Mutating a minibinder against a MarR family regulator

Our starting design was a helical minibinder of 92 residues, which laid its first two helices against a MarR family transcriptional regulator from Nonomuraea phyllanthi.

The target sequence: MVLNSLAAAEAAGLNATDYHALNLLDLTGPLTSGELAVRAGLTTGATTRLIDRLERGGHARRVPDPADRRKVMVESAGTPEGLIAAARNA

The starting binder: SGRIRKAFDDLADILAEAAGDSDAAIDIKVNVGMRLLNLAKREDPSLSSKKIAKIKKSLLEYKALARQPGVSAAEVRKAAEKIRRQFRALYQ

In silico complex, binder last:
Amino acid sequence: MVLNSLAAAEAAGLNATDYHALNLLDLTGPLTSGELAVRAGLTTGATTRLIDRLERGGHARRVPDPADRRKVMVESAGTPEGLIAAARNA
Amino acid sequence: SGRIRKAFDDLADILAEAAGDSDAAIDIKVNVGMRLLNLAKREDPSLSSKKIAKIKKSLLEYKALARQPGVSAAEVRKAAEKIRRQFRALYQ
């Protein structure tokens, strides 16, 4: 089944894999990079590069895991207000 | 939540006035809709997946319409108002 990911990824300026990962983060909330890798079906290295791309594009950010400060979580950078501001400024 | 519901109404306003926007601007606005729907489902998992999929389809149709050269403001506004009604129906 096509999830309309190609058109939506193009709308976000992202490749299909990056857009899929961003959707996972939007739906789940913050994940460790390992959790994201498992859910996205990616290697650890590919996941790190994906997170870097999402962060450079302003789509996601790395934050400390509150339960284990040695771990880094990734979260979507989107809030309802921030998303609307981006739409207004486009 | 009230934050997401407000954001949906705000986006419908933005989409309604987007006739004449660049393709890039249209794409960003539609993507905001897609992401707001994902956030809504995360916040309230009981929201209908079928309704969400229908709204996502309508957003893609809106994108195709709004990106047509010379599209009328009336056509864009009508498509945006359909999406507003769908956003509101999601919480019915």
């Amino acid at each position: 089944m096509v999830l309309n990911s190609l058109a939506a990824a193009e709308a976000a300026g992202l490749n299909a894999t990056d857009y899929h990962a961003l959707n996972l983060l939007d739906l789940t909330g913050p994940l460790t990079s390992g959790e994201l890798a498992v859910r996205a079906g990616l290697t650890t290295g590919a996941t790190t590069r994906l997170i870097d791309r999402l962060e450079r594009g302003g789509h996601a950010r790395r934050v400390p895991d509150p339960a284990d400060r040695r771990k880094v979580m990734v979260e979507s950078a989107g809030t309802p207000e921030g998303l609307i501001a981006a739409a207004r400024n486009a | 939540s009230g934050r997401i519901r407000k954001a949906f109404d705000d986006l419908a306003d933005i989409l309604a006035e987007a006739a004449g926007d660049s393709d890039a601007a249209i794409d960003i606005k539609v993507n905001v809709g897609m992401r707001l729907l994902n956030l809504a489902k995360r916040e309230d998992p009981s929201l209908s997946s079928k309704k969400i999929a229908k709204i996502k389809k309508s957003l893609l149709e809106y994108k195709a319409l709004a990106r047509q050269p010379g599209v009328s403001a009336a056509e864009v506004r009508k498509a945006a108002e359909k999406i507003r009604r769908q956003f509101r129906a999601l919480y019915q």

The binder's first helix ran along target P80, I84 and R88. Its second helix set V32 and L36 against target L83, paired R35 with target D26, and continued past target L27. The third helix reached target N4 and A7. However plausible, all the structures and binding effects here are predictions, not measurements. Each design made one mutation in the parent sequence, meaning the best binder up to that point.

We begin with L11I, in the binder's first helix, where the calculation suggested unchanged binding. Leucine had only grazed target I84 and A87, while isoleucine settled against I84. Rearranging this small hydrophobic contact brought no apparent benefit, and leucine stayed.

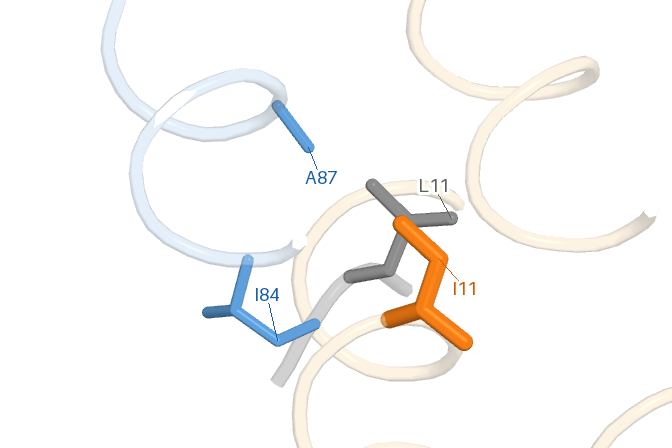
L11I beside target I84 and A87, with the old side chain gray, the new one orange and target residues blue. Only one of the repeated predictions is pictured each time, with dashes for its possible hydrogen bonds; only those that persist from model to model count as bonds in the text.

Relative to the parent sequence, E61Q was predicted to leave complex formation unaffected. Neither glutamate nor glutamine at this third-helix position kept in touch with the target, which probably explains why removing the charge mattered so little.

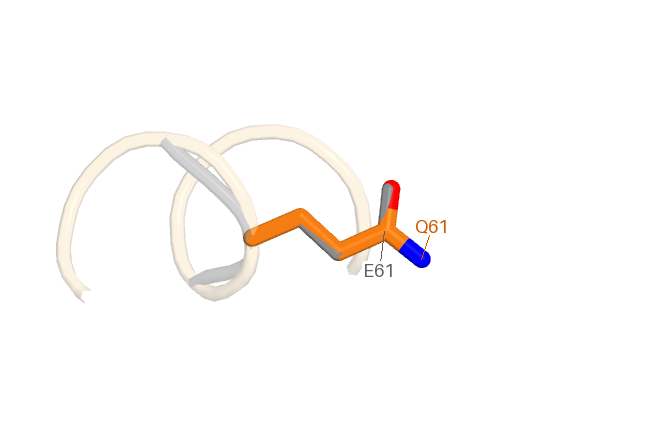
E61Q, with the old binder laid onto the new pose and no target residue near enough to draw.

With I28L, in the second helix, modelled binding stayed put. Isoleucine had rested on target A90, and leucine reached A11 and A86 as well. Elsewhere, binder N31 gained a hydrogen bond and N38 lost one. Either aliphatic shape seemed to suit this alanine-rich surface.

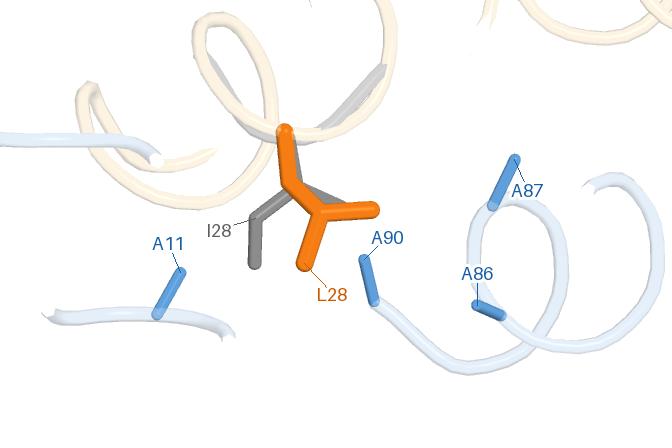
I28L among target A11, A86, A87 and A90, with the old binder overlaid on the new pose.

The prediction for D27E suggested no real change in binding. The longer acid moved this second-helix contact from target A11 to A7. Keeping the charge while exchanging one alanine neighbour for another looked like an even trade.

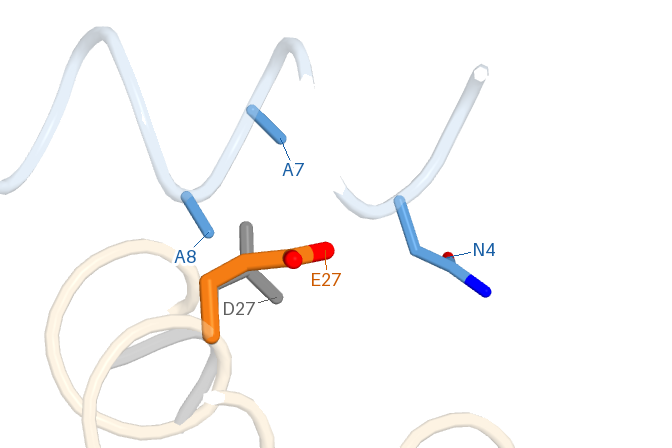
D27E near target N4, A7 and A8, with the old binder overlaid on the new pose.

Against the parent sequence, L36V left computed complex formation about the same. Leucine had spanned target P80 and L83 from the second helix, whereas the shorter valine held only L83. A smaller hydrophobic residue seemed tolerable, perhaps helped by binder L11 now meeting target I84.

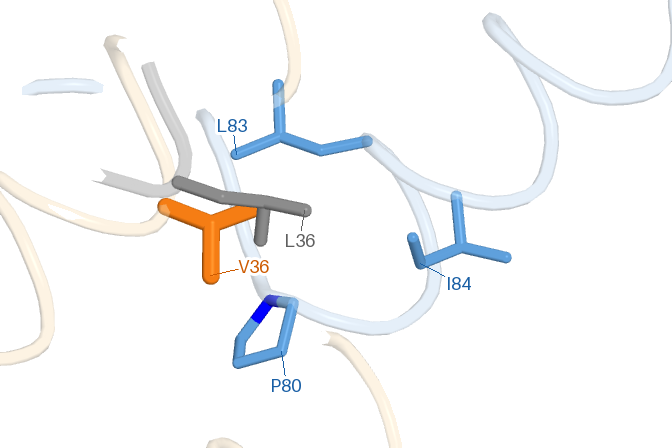
L36V beside target P80, L83 and I84.

What happened to predicted binding with D10T was that it held steady. Threonine kept the first helix's contact with target I84 but gave up aspartate's salt bridge to target R88. That pair may have been worth little, as is common where water competes for the charges.

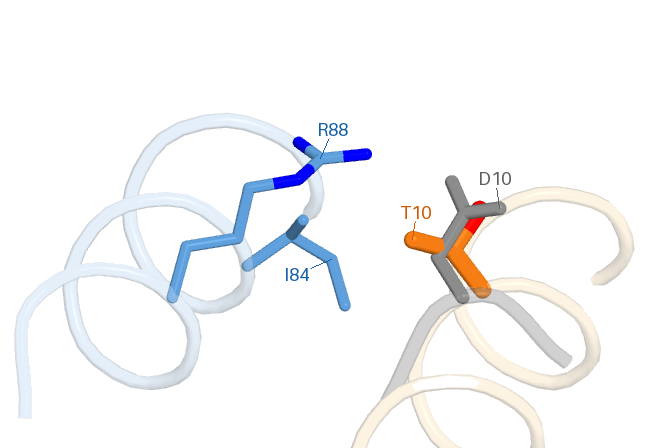
D10T beside target I84 and R88.

Modelling A25D suggested unchanged binding. Alanine lay against target A90, early in the binder's second helix, and aspartate did likewise. There was apparently room for a charge, but it found no partner on the target.

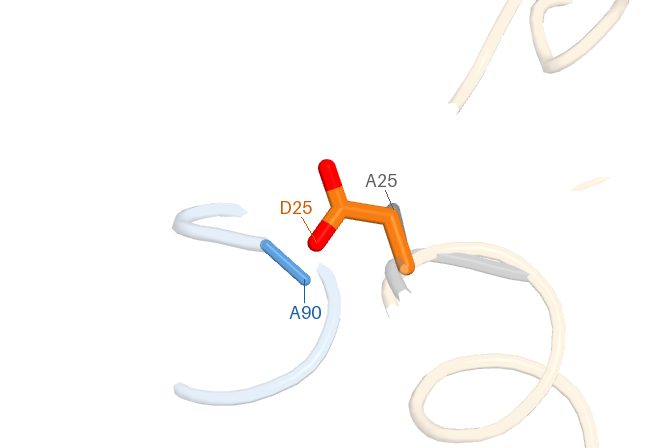
A25D beside target A90, with the old binder overlaid on the new pose.

Compared with the parent sequence, I14Y was predicted neither to favor nor to hinder the complex. Tyrosine preserved this first-helix position's contacts with target I84, A87 and R88, and added a hydrogen bond to R88. Binder D10 lost its salt bridge to that same arginine, so one polar interaction may simply have replaced another.

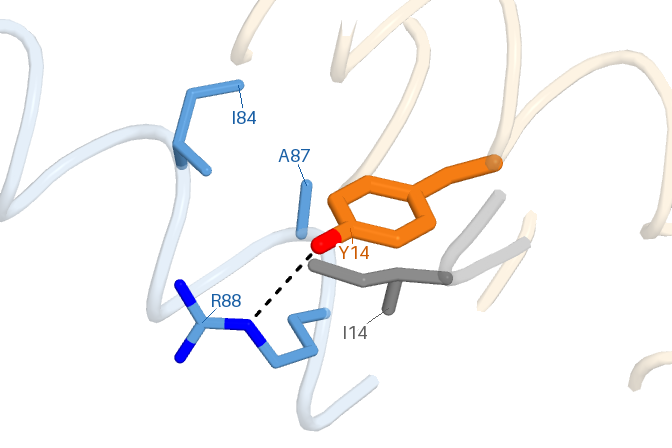
I14Y beside target I84, A87 and R88.

With N38Y, expected binding stayed level. On the second helix, asparagine had hydrogen-bonded to target N23 and leaned on D26 and L27. Tyrosine bonded to target E75 instead, in a shifted pose that also drew binder R42 toward target E75 and R61. Attraction to the acid may have been offset by repulsion between the arginines.

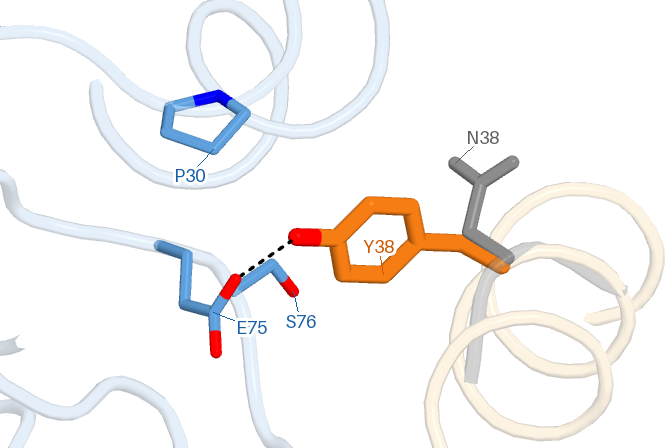
N38Y near target P30, E75 and S76, with the old binder overlaid on the new pose.

The calculation for K41D pointed to much the same binding. Lysine had lain against target L27, while the shorter aspartate made no lasting contact from the second helix. The pose moved, and binder N38 lost its hydrogen bond to target N23, so neither interaction appeared essential.

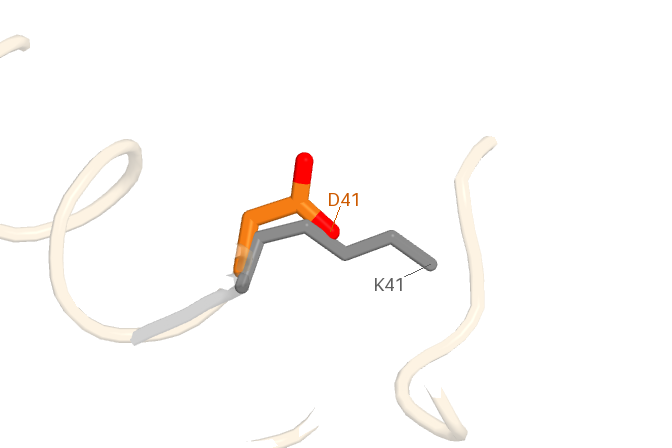
K41D, with the old binder laid onto the new pose and no target residue near enough to draw.

Relative to the parent sequence, L60M seemed in the model to leave complex formation unaffected. Leucine in the third helix had rested on target N4, which methionine merely brushed. A hydrophobic contact with this polar residue probably contributed little. The parent sequence was still the starting design.

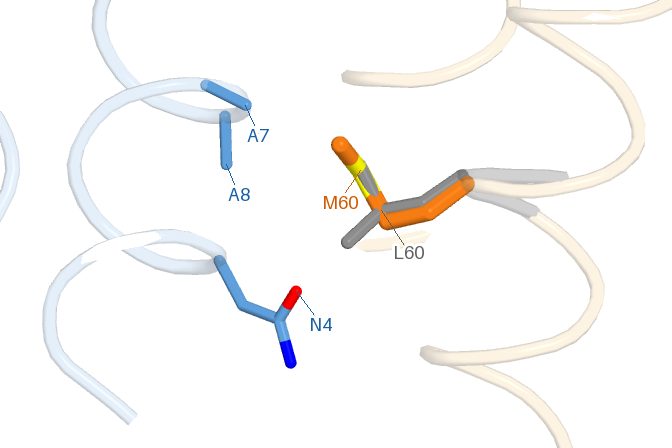
L60M near target N4, A7 and A8.

With L36W, predicted binding fell sharply. Leucine had fitted against target P80 and L83, but the tryptophan design could not be placed reliably, leaving no new contacts to interpret. Since valine had been tolerated, a reasonable inference is that the indole ring was too bulky. Leucine was retained.

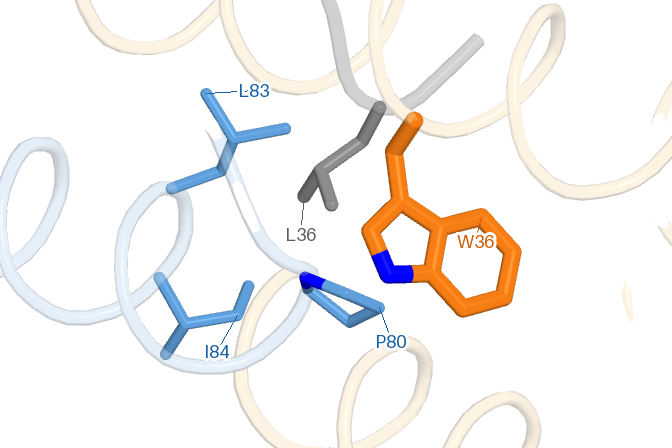
L36W with target P80, L83 and I84.

Modelling L39E suggested better binding. Leucine in the second helix had sat against the acidic target D26, whereas glutamate lay loosely by target S76, A77 and G78. The binder shifted, bringing its A24 onto target A7 and A8, and its I28 onto target A8. Glutamate's own faint contacts hardly explain the gain, which may have come from the new seating, with the added negative charge moving away from D26. This design became the parent sequence.

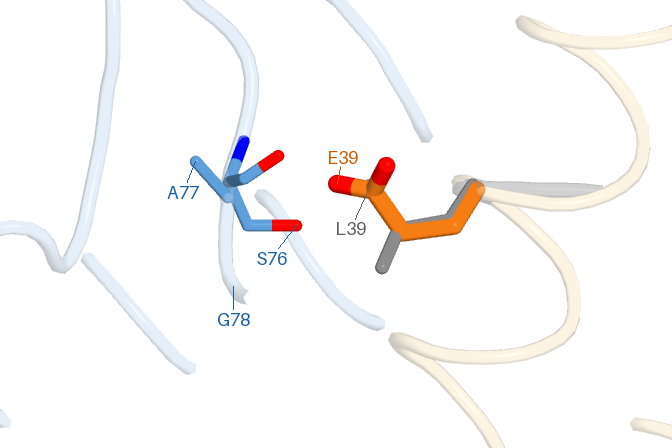
L39E near target S76, A77 and G78, with the old binder overlaid on the new pose.

Relative to that new parent, I28F was predicted to disfavor complex formation. Isoleucine had bridged target A8 and A90. Phenylalanine let go of A8 and lay on target A86, A87 and A90, while binder A24 lost target A7 and binder A25 lost A90. Given that leucine had been tolerated earlier, the larger, rigid ring may have pushed its neighbours out of place. Isoleucine stayed.

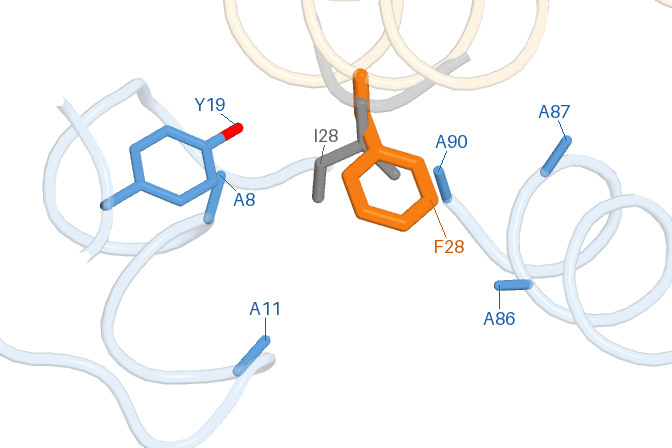
I28F among target A8, A11, Y19, A86, A87 and A90.

What happened with E39A was that computed binding went down. Alanine left the target's S76 to G78 stretch and only skimmed D26. The pose shifted again, and binder A24 came off target A7 and A8. This suggested that simply removing leucine had not produced the earlier gain, and that glutamate's charge or length helped set the pose. Glutamate was kept.

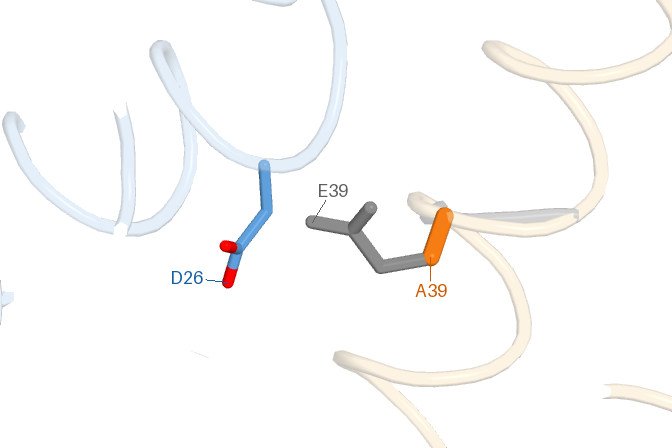
E39A near target D26, with the old binder overlaid on the new pose.

The prediction for R67M, in the third helix, indicated better binding. Arginine had just brushed target N4, and methionine had no persistent target contact. Elsewhere, binder D27 gained a hydrogen bond to target Y19, while binder R42 lost a salt bridge to target E75. These contacts do not clearly account for the improvement. R67M joined L39E in the parent sequence.

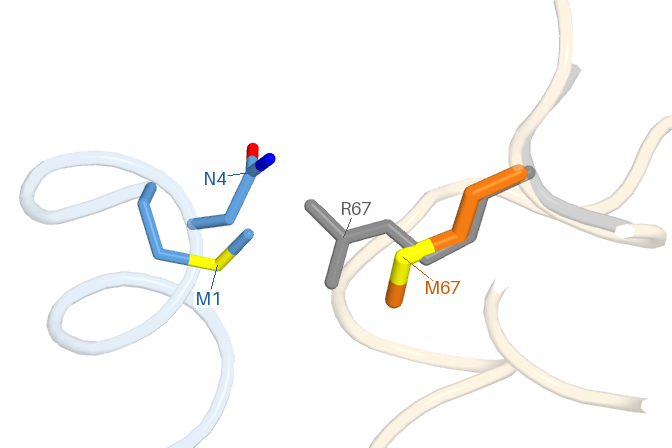
R67M near target M1 and N4.

Against this parent sequence, R42H was predicted to favor complex formation. Arginine on the second helix had pressed against target R61, putting two positive charges together. Histidine kept that contact and hydrogen-bonded to both target R61 and E75, while binder E39 settled onto target G78. Being shorter and mostly neutral, histidine plausibly relieved the repulsion while serving as both hydrogen-bond donor and acceptor. The mutation was carried forward.

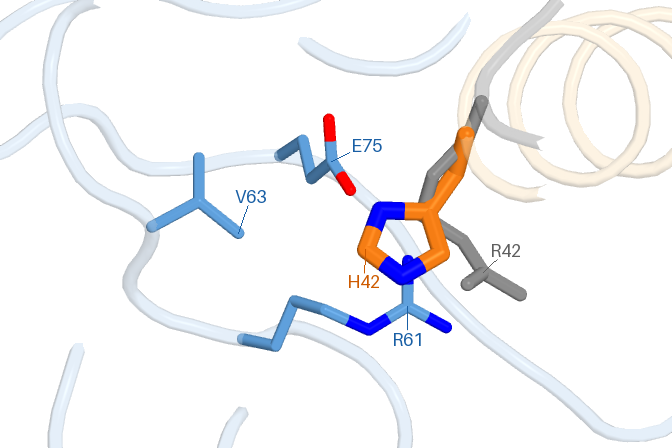
R42H beside target R61, V63 and E75.

With R35Q, modelled binding dropped steeply. From the middle of the second helix, arginine had formed a salt bridge with target D26 and lain against target L22, S76, A77 and L83. Glutamine held only L83, and binder D23 and A24 lost contacts near the target's amino terminus. Charge and reach probably both mattered, though this mutation removed them together. Arginine stayed.

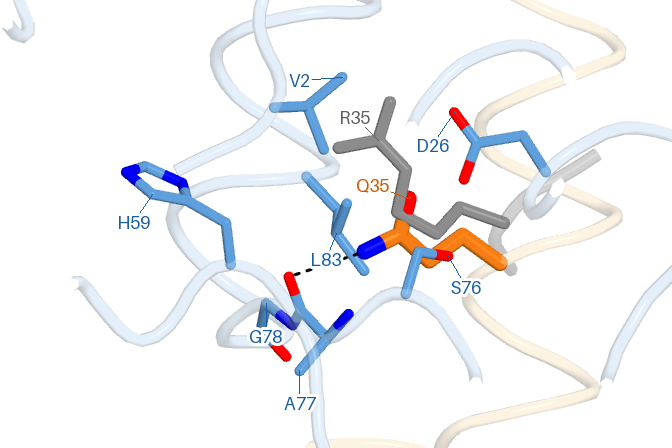
R35Q with target residues including D26, S76, A77 and L83.

The best design overall therefore carried L39E, R42H and R67M. It was predicted to bind far better than the starting design, and its interface was modelled with confidence.

The final binder: SGRIRKAFDDLADILAEAAGDSDAAIDIKVNVGMRLLNEAKHEDPSLSSKKIAKIKKSLLEYKALAMQPGVSAAEVRKAAEKIRRQFRALYQ

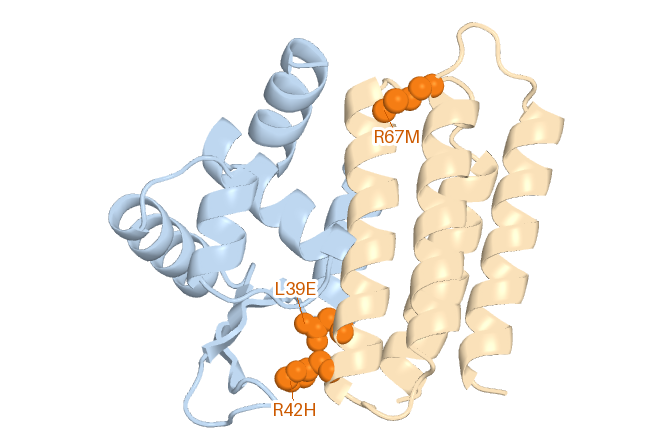
The whole final complex, with the target pale blue, the binder pale orange and the side chains from L39E, R42H and R67M as orange spheres.

So what does this target want from a binder? The predictions favor an interface carried mainly by the second helix, with a long, positive arginine at binder position 35 to meet target D26. Beside it, they favor modest hydrophobic side chains: valine at 32 and leucine or valine at 36 against target L83, and isoleucine or perhaps leucine at 28 among the target's alanines. The first helix covers target P80 through R88, where the substitutions tried made little difference.

Toward target R61, E75 and G78, the predictions favor polar partners. That means glutamate at binder position 39, which in the final model formed a salt bridge with R61 and a hydrogen bond to the G78 backbone, and histidine at 42, bonding to R61 and E75. They also prefer methionine to arginine at binder position 67, for reasons that remain unclear. What they suggest avoiding in the binder is a bulky aromatic ring at 28 or 36, a nonpolar residue at 39, a positive charge at 42 crowding target R61, and the loss of arginine at 35.